# Reshaping an antibody against a DUF2769 domain-containing protein

The starting design is an antibody Fv of 231 residues, and the model cannot settle on how it sits against its target, a DUF2769 domain-containing protein. Every structure and outcome here comes from prediction, and nothing is measured.

Target: MEEERLAICEKCGIYNCMRNLCNSSLYINPDNNTVSDTKKKGYIKGCGCYIPTKIKRESNHCPANKW

Starting design: VH: QVQLVESGGVVVQPGGSLRLSCAASGFTIKYYVMHWVRQAPGKGLEWVSLIMKVGSLSHYSDSVKGRFTISRDNSKNSLYLQMNSLRTEDTALYYCAKFDYSTGGSYGDSAWGQGTLVTVSS VL: QSVLTQPPSASGTPGQRVTISCSGSSAIIGDDLINWYQHLPGTAPKLLIYSNNNRPSGVPDRFSGSKSGTSASLAISGLQSEDEADYYCAADGGNNKYVFGGGTKLTVL

The two are predicted to dock like this:
Amino acid sequence: MEEERLAICEKCGIYNCMRNLCNSSLYINPDNNTVSDTKKKGYIKGCGCYIPTKIKRESNHCPANKW
Amino acid sequence: QVQLVESGGVVVQPGGSLRLSCAASGFTIKYYVMHWVRQAPGKGLEWVSLIMKVGSLSHYSDSVKGRFTISRDNSKNSLYLQMNSLRTEDTALYYCAKFDYSTGGSYGDSAWGQGTLVTVSS
Amino acid sequence: QSVLTQPPSASGTPGQRVTISCSGSSAIIGDDLINWYQHLPGTAPKLLIYSNNNRPSGVPDRFSGSKSGTSASLAISGLQSEDEADYYCAADGGNNKYVFGGGTKLTVL
């Protein structure tokens, strides 16, 4: 579970690997994985979460429904 | 004790290939983004590449993209750099490193090896 | 040329305060977290400051970092002869690519 979730985040265009954060200044279109620095229709804002902690809890989910 | 040991640096001709290895001990690399950093003679530090914790994605400096491939084997606690189409400007001391700092993680920790020397010369 | 610009050299006498600047675009300096490394040739680089102004365990409090606008600074107070080294700023250069400044050679007179 944790490794599967992390692998998904690592490939996500709004993940910041150096800070271990889902970047809340960026937006991703979950249908085609395009990234925007401004809010657009169909785009989901990064949650700002510390990913190593967020992925551990079964009840947590990616706001873009990637896991 | 946290330790990183690079190996594989040798003299090689331009256009040649070389594979560097980095063995980690005292910590488990699967929890860290791992990096290669180099220093050419008389020059500053240059970031070369990183590979994400699971190894699903890697990033490269523009100077090496398309020629170098970073990889990891988490079961062997090891990091690798495959260097192809080598040029004289790739001559450098190559460091293996982890950078462990984050606003969410609160660790001000890093580890570097002592480096392995690659010389690209006719 | 690095996207992070440092003076190539700096100097001071023991006991003085020295600052080393690191300049870049607002996309790199303004929005990002700046780290500082000390490098003594022949040894591995050492992290001095992370995330603009935090010291790792074991780094003396005479080392401090700050960031303002498109510039970051490393300050060394109470300068000592062992502080003679190369100093690098570093940051996320965009798209999960890391970047080092060109480095500053500090001489203790």

Binder residues are marked VH or VL and numbered sequentially along each chain, not by an antibody scheme. Each mutant is compared with the parent, the best design so far, and replaces it only if superior by the score.

## VH V33→I/G105→M

Q: Does extra hydrophobic bulk in CDR-H1 and CDR-H3 help?

A: Predicted binding is reduced. Neither parent nor mutant has a reliable pose, so contacts cannot explain why.

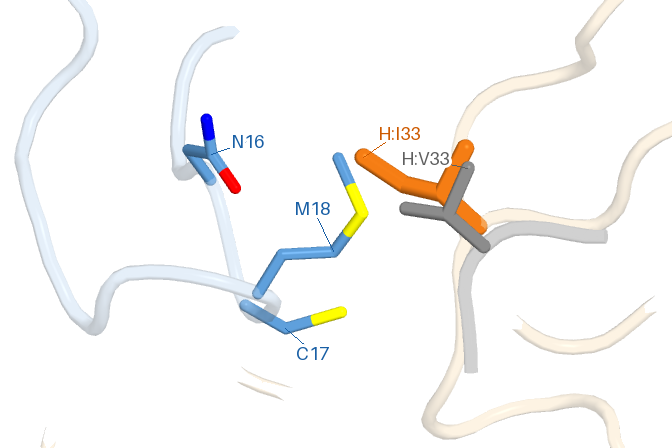
VH V33→I near target N16, C17 and M18, with the old binder laid onto the new pose, the old side chain gray, the new orange and target residues blue. Only one of the repeated predictions is pictured each time, with dashes for its possible hydrogen bonds; a bond that most other predictions lack is treated as absent in the text.

## VH K53→Y/G104→F

Q: What about aromatic rings in CDR-H2 and CDR-H3?

A: This mutant is inferior by the score. Its placement stays uncertain, and the two changes cannot be judged separately.

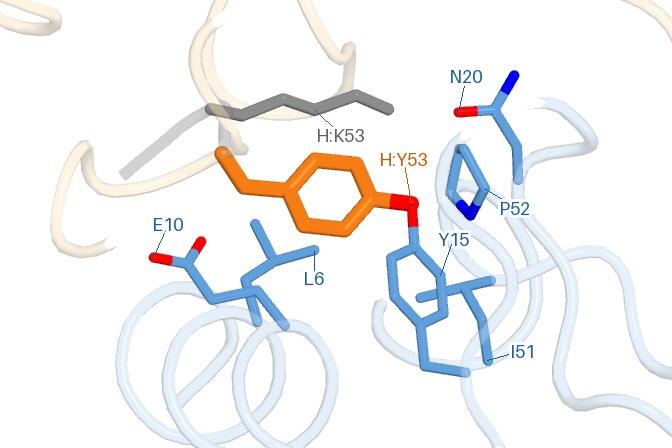
VH K53→Y with target L6, E10, Y15, N20, I51 and P52.

## VH S102→D

Q: How does a negative charge fare in CDR-H3?

A: Predicted binding is essentially unchanged. There is still no dependable pose to interpret, and the starting design remains the parent.

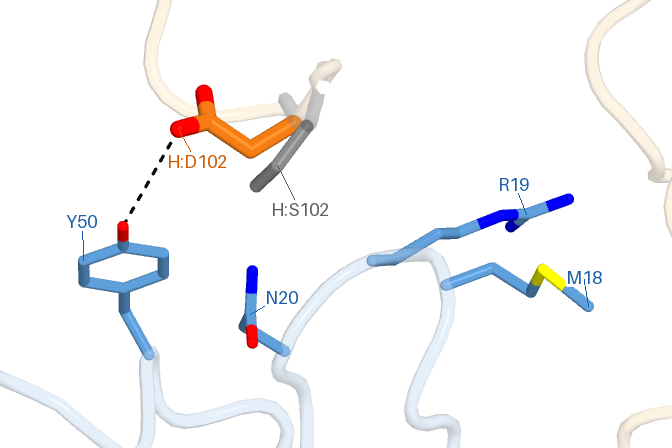
VH S102→D with target M18, R19, N20 and Y50.

## VH G104→Y

Q: What happens when this CDR-H3 glycine becomes tyrosine?

A: Computed binding goes up, and the change is kept. The binder now has a credible pose, with VH Y104 resting against Y50 in a target loop. The ring probably supplies an aromatic anchor that glycine cannot. The earlier phenylalanine came with a second change, so it does not show whether the hydroxyl matters.

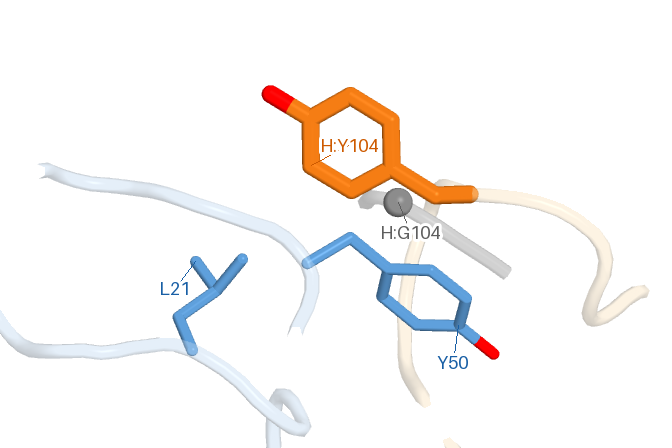
VH G104→Y with target L21 and Y50.

## VH V54→L

Q: How does one more carbon in CDR-H2 play out?

A: The mutant is superior by the score and becomes the parent. Valine lies against E3, L6 and E10 of a target helix, with a backbone hydrogen bond to E10. Leucine keeps all this and also reaches target A7, while VH K30 gains a salt bridge to target E3. The longer side chain seems to cover the helix face more fully.

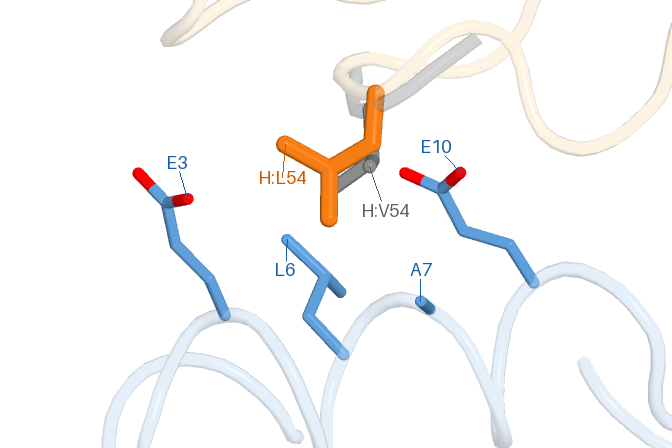
VH V54→L with target E3, L6, A7 and E10.

## VH S102→D on the new parent

Q: What does this aspartate do now that the binder has a pose?

A: Predicted binding again stays about level, and the change is not kept. Serine touches target R19, whereas aspartate hydrogen-bonds to target N20 and Y50 and leans on Y50. The new bonds may only offset the lost contact and the cost of drawing a charge out of water.

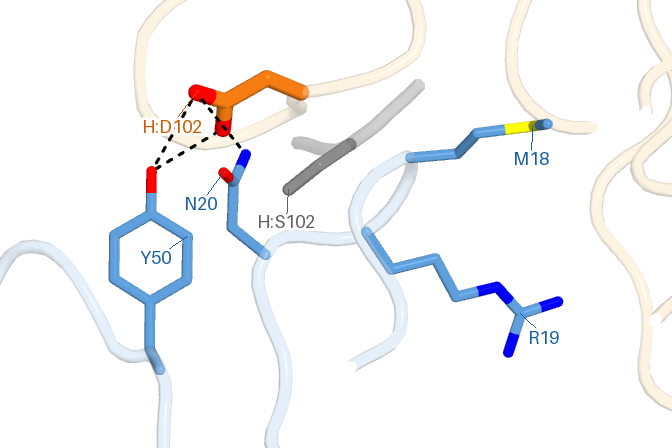
VH S102→D with target M18, R19, N20 and Y50.

## VH S56→N/VL D32→I

Q: What follows from an amide in CDR-H2 and a hydrophobic residue in CDR-L1?

A: Computed binding goes down. VH N56 preserves serine's hydrogen bonds to target E10 and its packing with E10 and K11. VL I32, however, gives up aspartate's salt bridge to target R19 and finds no lasting contact. That loss is the likelier cause, though neither change is tested alone.

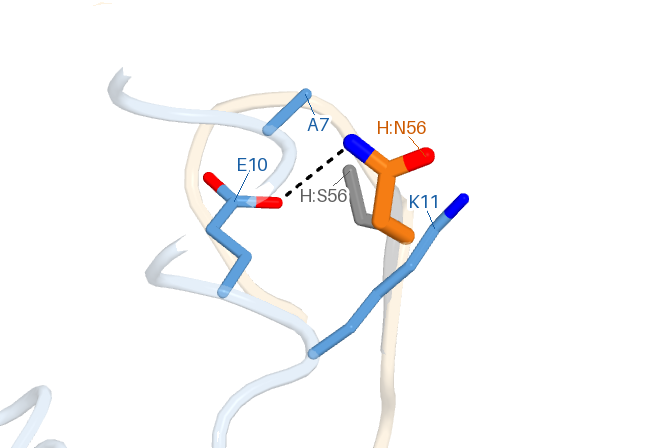
VH S56→N with target A7, E10 and K11.

## VH G55→H

Q: What does histidine do at this CDR-H2 glycine?

A: Predicted binding is sharply reduced. Glycine only grazes target E10, yet with histidine the model can no longer place the binder reliably. The loop may need glycine's small size or backbone freedom.

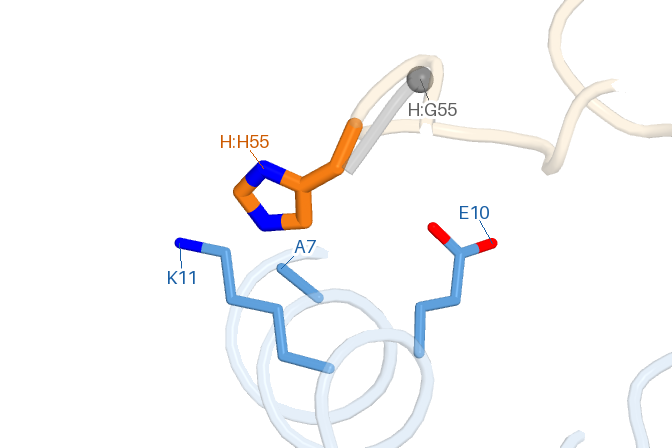
VH G55→H with target A7, E10 and K11.

## VL D32→T/K97→P

Q: What if CDR-L1 and CDR-L3 each shed a charge?

A: By the score, the mutant is inferior. VL T32 lacks the salt bridge to target R19, and VL P97 loses lysine's faint touch on target M18.

The interface also shifts. VH H35 meets target M18, and VH Y101 and VL S51 meet target R19. Meanwhile VH L50 leaves target C17, and VH S56 loses its packing and backbone bond with target E10. Both mutants lacking VL D32 fall behind, which suggests the bridge helps this parent, but proline could also contribute.

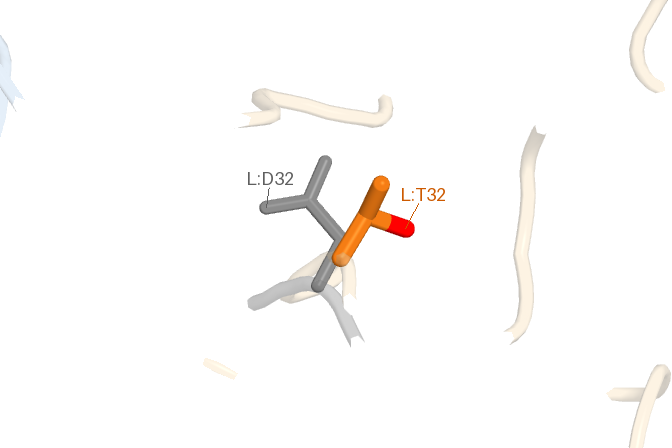
VL D32→T, with the old binder laid onto the new pose and no target residue close enough to draw.

## VH L50→E

Q: How does glutamate compare with leucine here in CDR-H2?

A: Computed binding goes down steeply. Leucine sits against C17 in a target loop, while the mutant has no trustworthy pose. A carboxylate is probably a poor partner for that largely nonpolar surface.

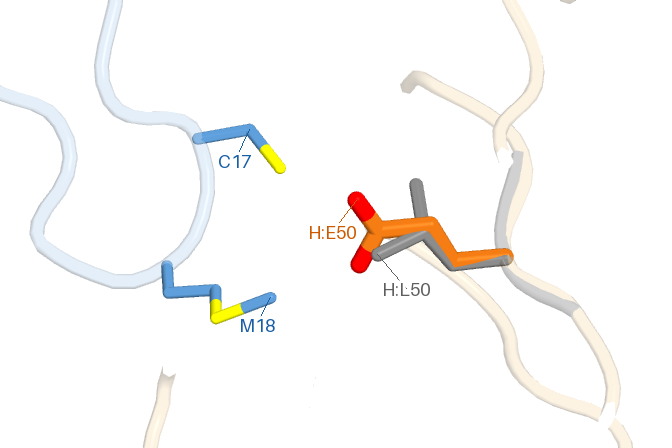
VH L50→E with target C17 and M18, the mutant laid onto the parent's pose.

## VH L54→R

Q: How does arginine fare beside the target helix and its glutamates?

A: It is far inferior by the score. Leucine's contacts with target E3, L6, A7 and E10 give way to an uncertain pose. Despite the nearby acids, this spot appears to want a compact hydrophobic side chain, as both valine and leucine are.

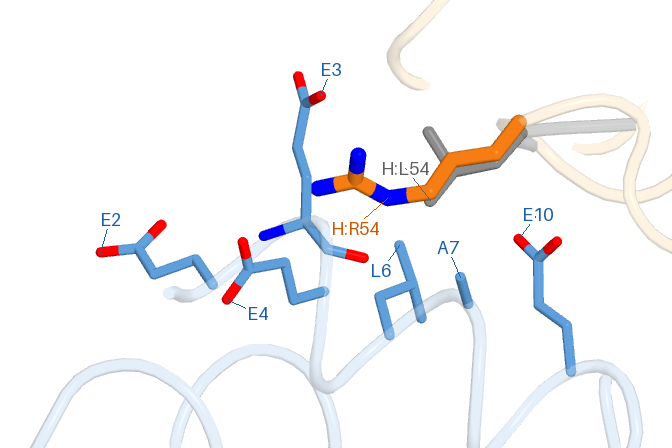
VH L54→R with target E2, E3, E4, L6, A7 and E10, the mutant laid onto the parent's pose.

## VH G55→D/Y104→F

Q: What comes of adding an acid to CDR-H2 and removing a hydroxyl from CDR-H3?

A: Predicted binding is greatly reduced. In the parent, VH G55 brushes target E10, and VH Y104 meets target Y50 through packing and a backbone hydrogen bond. The mutant cannot be placed with confidence. Aspartate could repel target E10 or strain the loop, but phenylalanine's share is unknown.

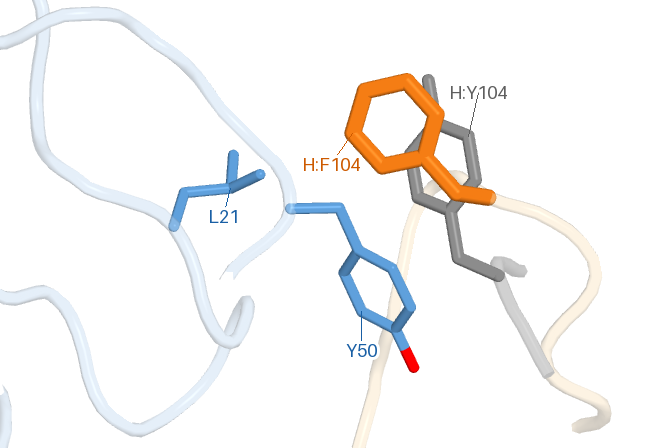
VH Y104→F with target L21 and Y50.

## VH M52→T/VL D92→N

Q: What do two neutral polar residues bring to CDR-H2 and CDR-L3?

A: Predicted binding is improved, and both changes carry forward. VH T52 retains methionine's packing with target E10 and C17 and adds a hydrogen bond to E10. VL N92 lies against target M18, as aspartate does. VH L50 now also reaches target M18, and VH L57 reaches target E10. The added bond and the removal of a charge beside methionine are both plausible reasons.

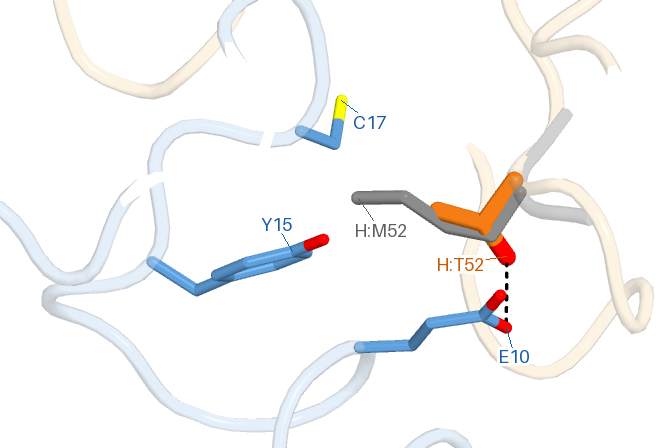
VH M52→T with target E10, Y15 and C17.

## VH G55→I

Q: How does a hydrophobic side chain do at this glycine?

A: The mutant is markedly inferior by the score. Where glycine scarcely meets target E10, isoleucine contacts target A7, E10 and K11 and makes a backbone bond to E10. VL N92 also reaches target N16.

But VH K30 loses its bridge to target E3, VH T52 its packing on target E10, and VH K53 its backbone bond to E10. A side chain here seems to disturb its neighbours, outweighing its own contacts.

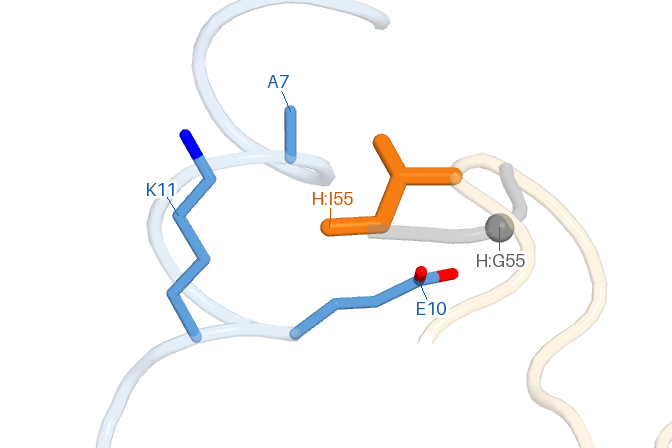
VH G55→I with target A7, E10 and K11.

## VH K30→R/L57→A

Q: What about exchanging basic residues in CDR-H1 while trimming CDR-H2?

A: Computed binding goes up, so both changes are kept. VH R30 maintains lysine's salt bridge to target E3. VH A57 only skims target E10, which leucine presses against, and VH S56 gains contact with target A7. Arginine may pair better, or alanine may let the loop settle closer.

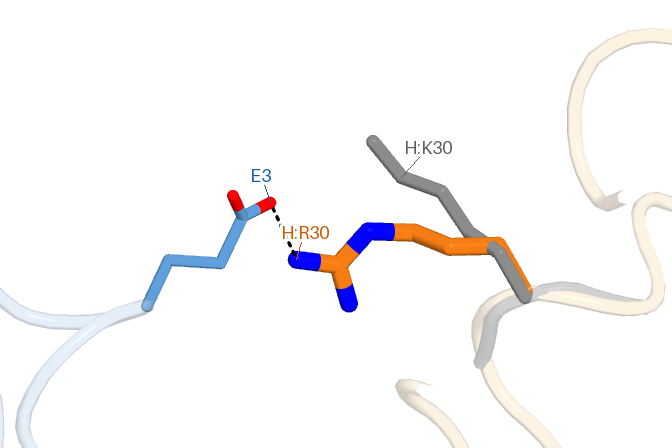
VH K30→R with target E3.

## VL K97→V

Q: What does valine do in place of this CDR-L3 lysine?

A: Predicted binding is about the same, so the parent stays. Lysine hardly reaches target M18 and valine makes no lasting contact, suggesting a peripheral position.

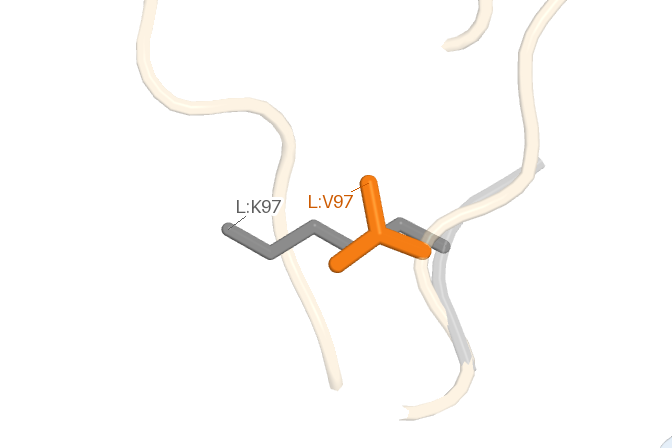
VL K97→V, with no target residue close enough to draw.

## The resulting design

The best design carries VH K30→R/M52→T/V54→L/L57→A/G104→Y and VL D92→N. It is far superior to the start by the score and has a confidently predicted interface.

Final design: VH: QVQLVESGGVVVQPGGSLRLSCAASGFTIRYYVMHWVRQAPGKGLEWVSLITKLGSASHYSDSVKGRFTISRDNSKNSLYLQMNSLRTEDTALYYCAKFDYSTYGSYGDSAWGQGTLVTVSS VL: QSVLTQPPSASGTPGQRVTISCSGSSAIIGDDLINWYQHLPGTAPKLLIYSNNNRPSGVPDRFSGSKSGTSASLAISGLQSEDEADYYCAANGGNNKYVFGGGTKLTVL

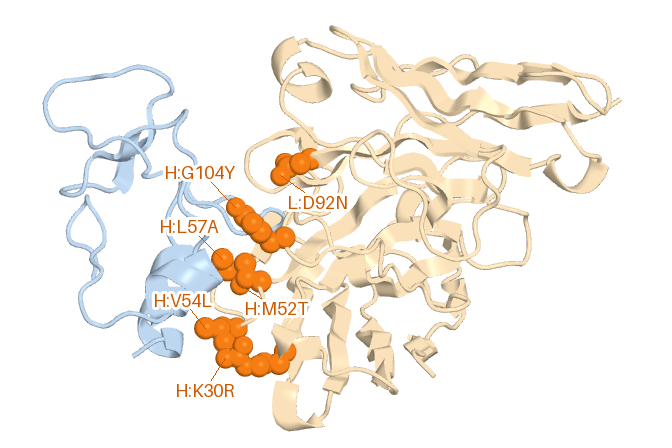
The whole final complex, with the target pale blue, the binder pale orange and side chains that differ from the start as orange spheres.

## What this target wants

At the target helix, the predictions favor a compact hydrophobic residue, VH L54, across E3, L6, A7 and E10. They also favor a basic residue at VH 30 facing target E3. Target E10 is the hydrogen-bonding hub, held by the hydroxyls of VH T52 and S56 and the backbone of VH K53, L54 and S56.

At the target loops, the predictions favor uncharged packing. VH V33 and L50 cover target C17, while VH H35, L50 and Y101 and VL N92 and Y98 surround target M18. The amides of VL N92 and N96 bond to target N16 and to the backbone of target Y15 and C17, respectively. The aromatic VH Y104 covers target Y50.

The predictions argue against replacing VH G55, or putting glutamate at VH 50 or arginine at VH 54. Keeping VL D32 is prudent, although its bridge is absent from the final model, where VL L33 contacts target R19. Extra contacts alone are no guarantee of better predicted binding, especially when they displace those around target E3 and E10.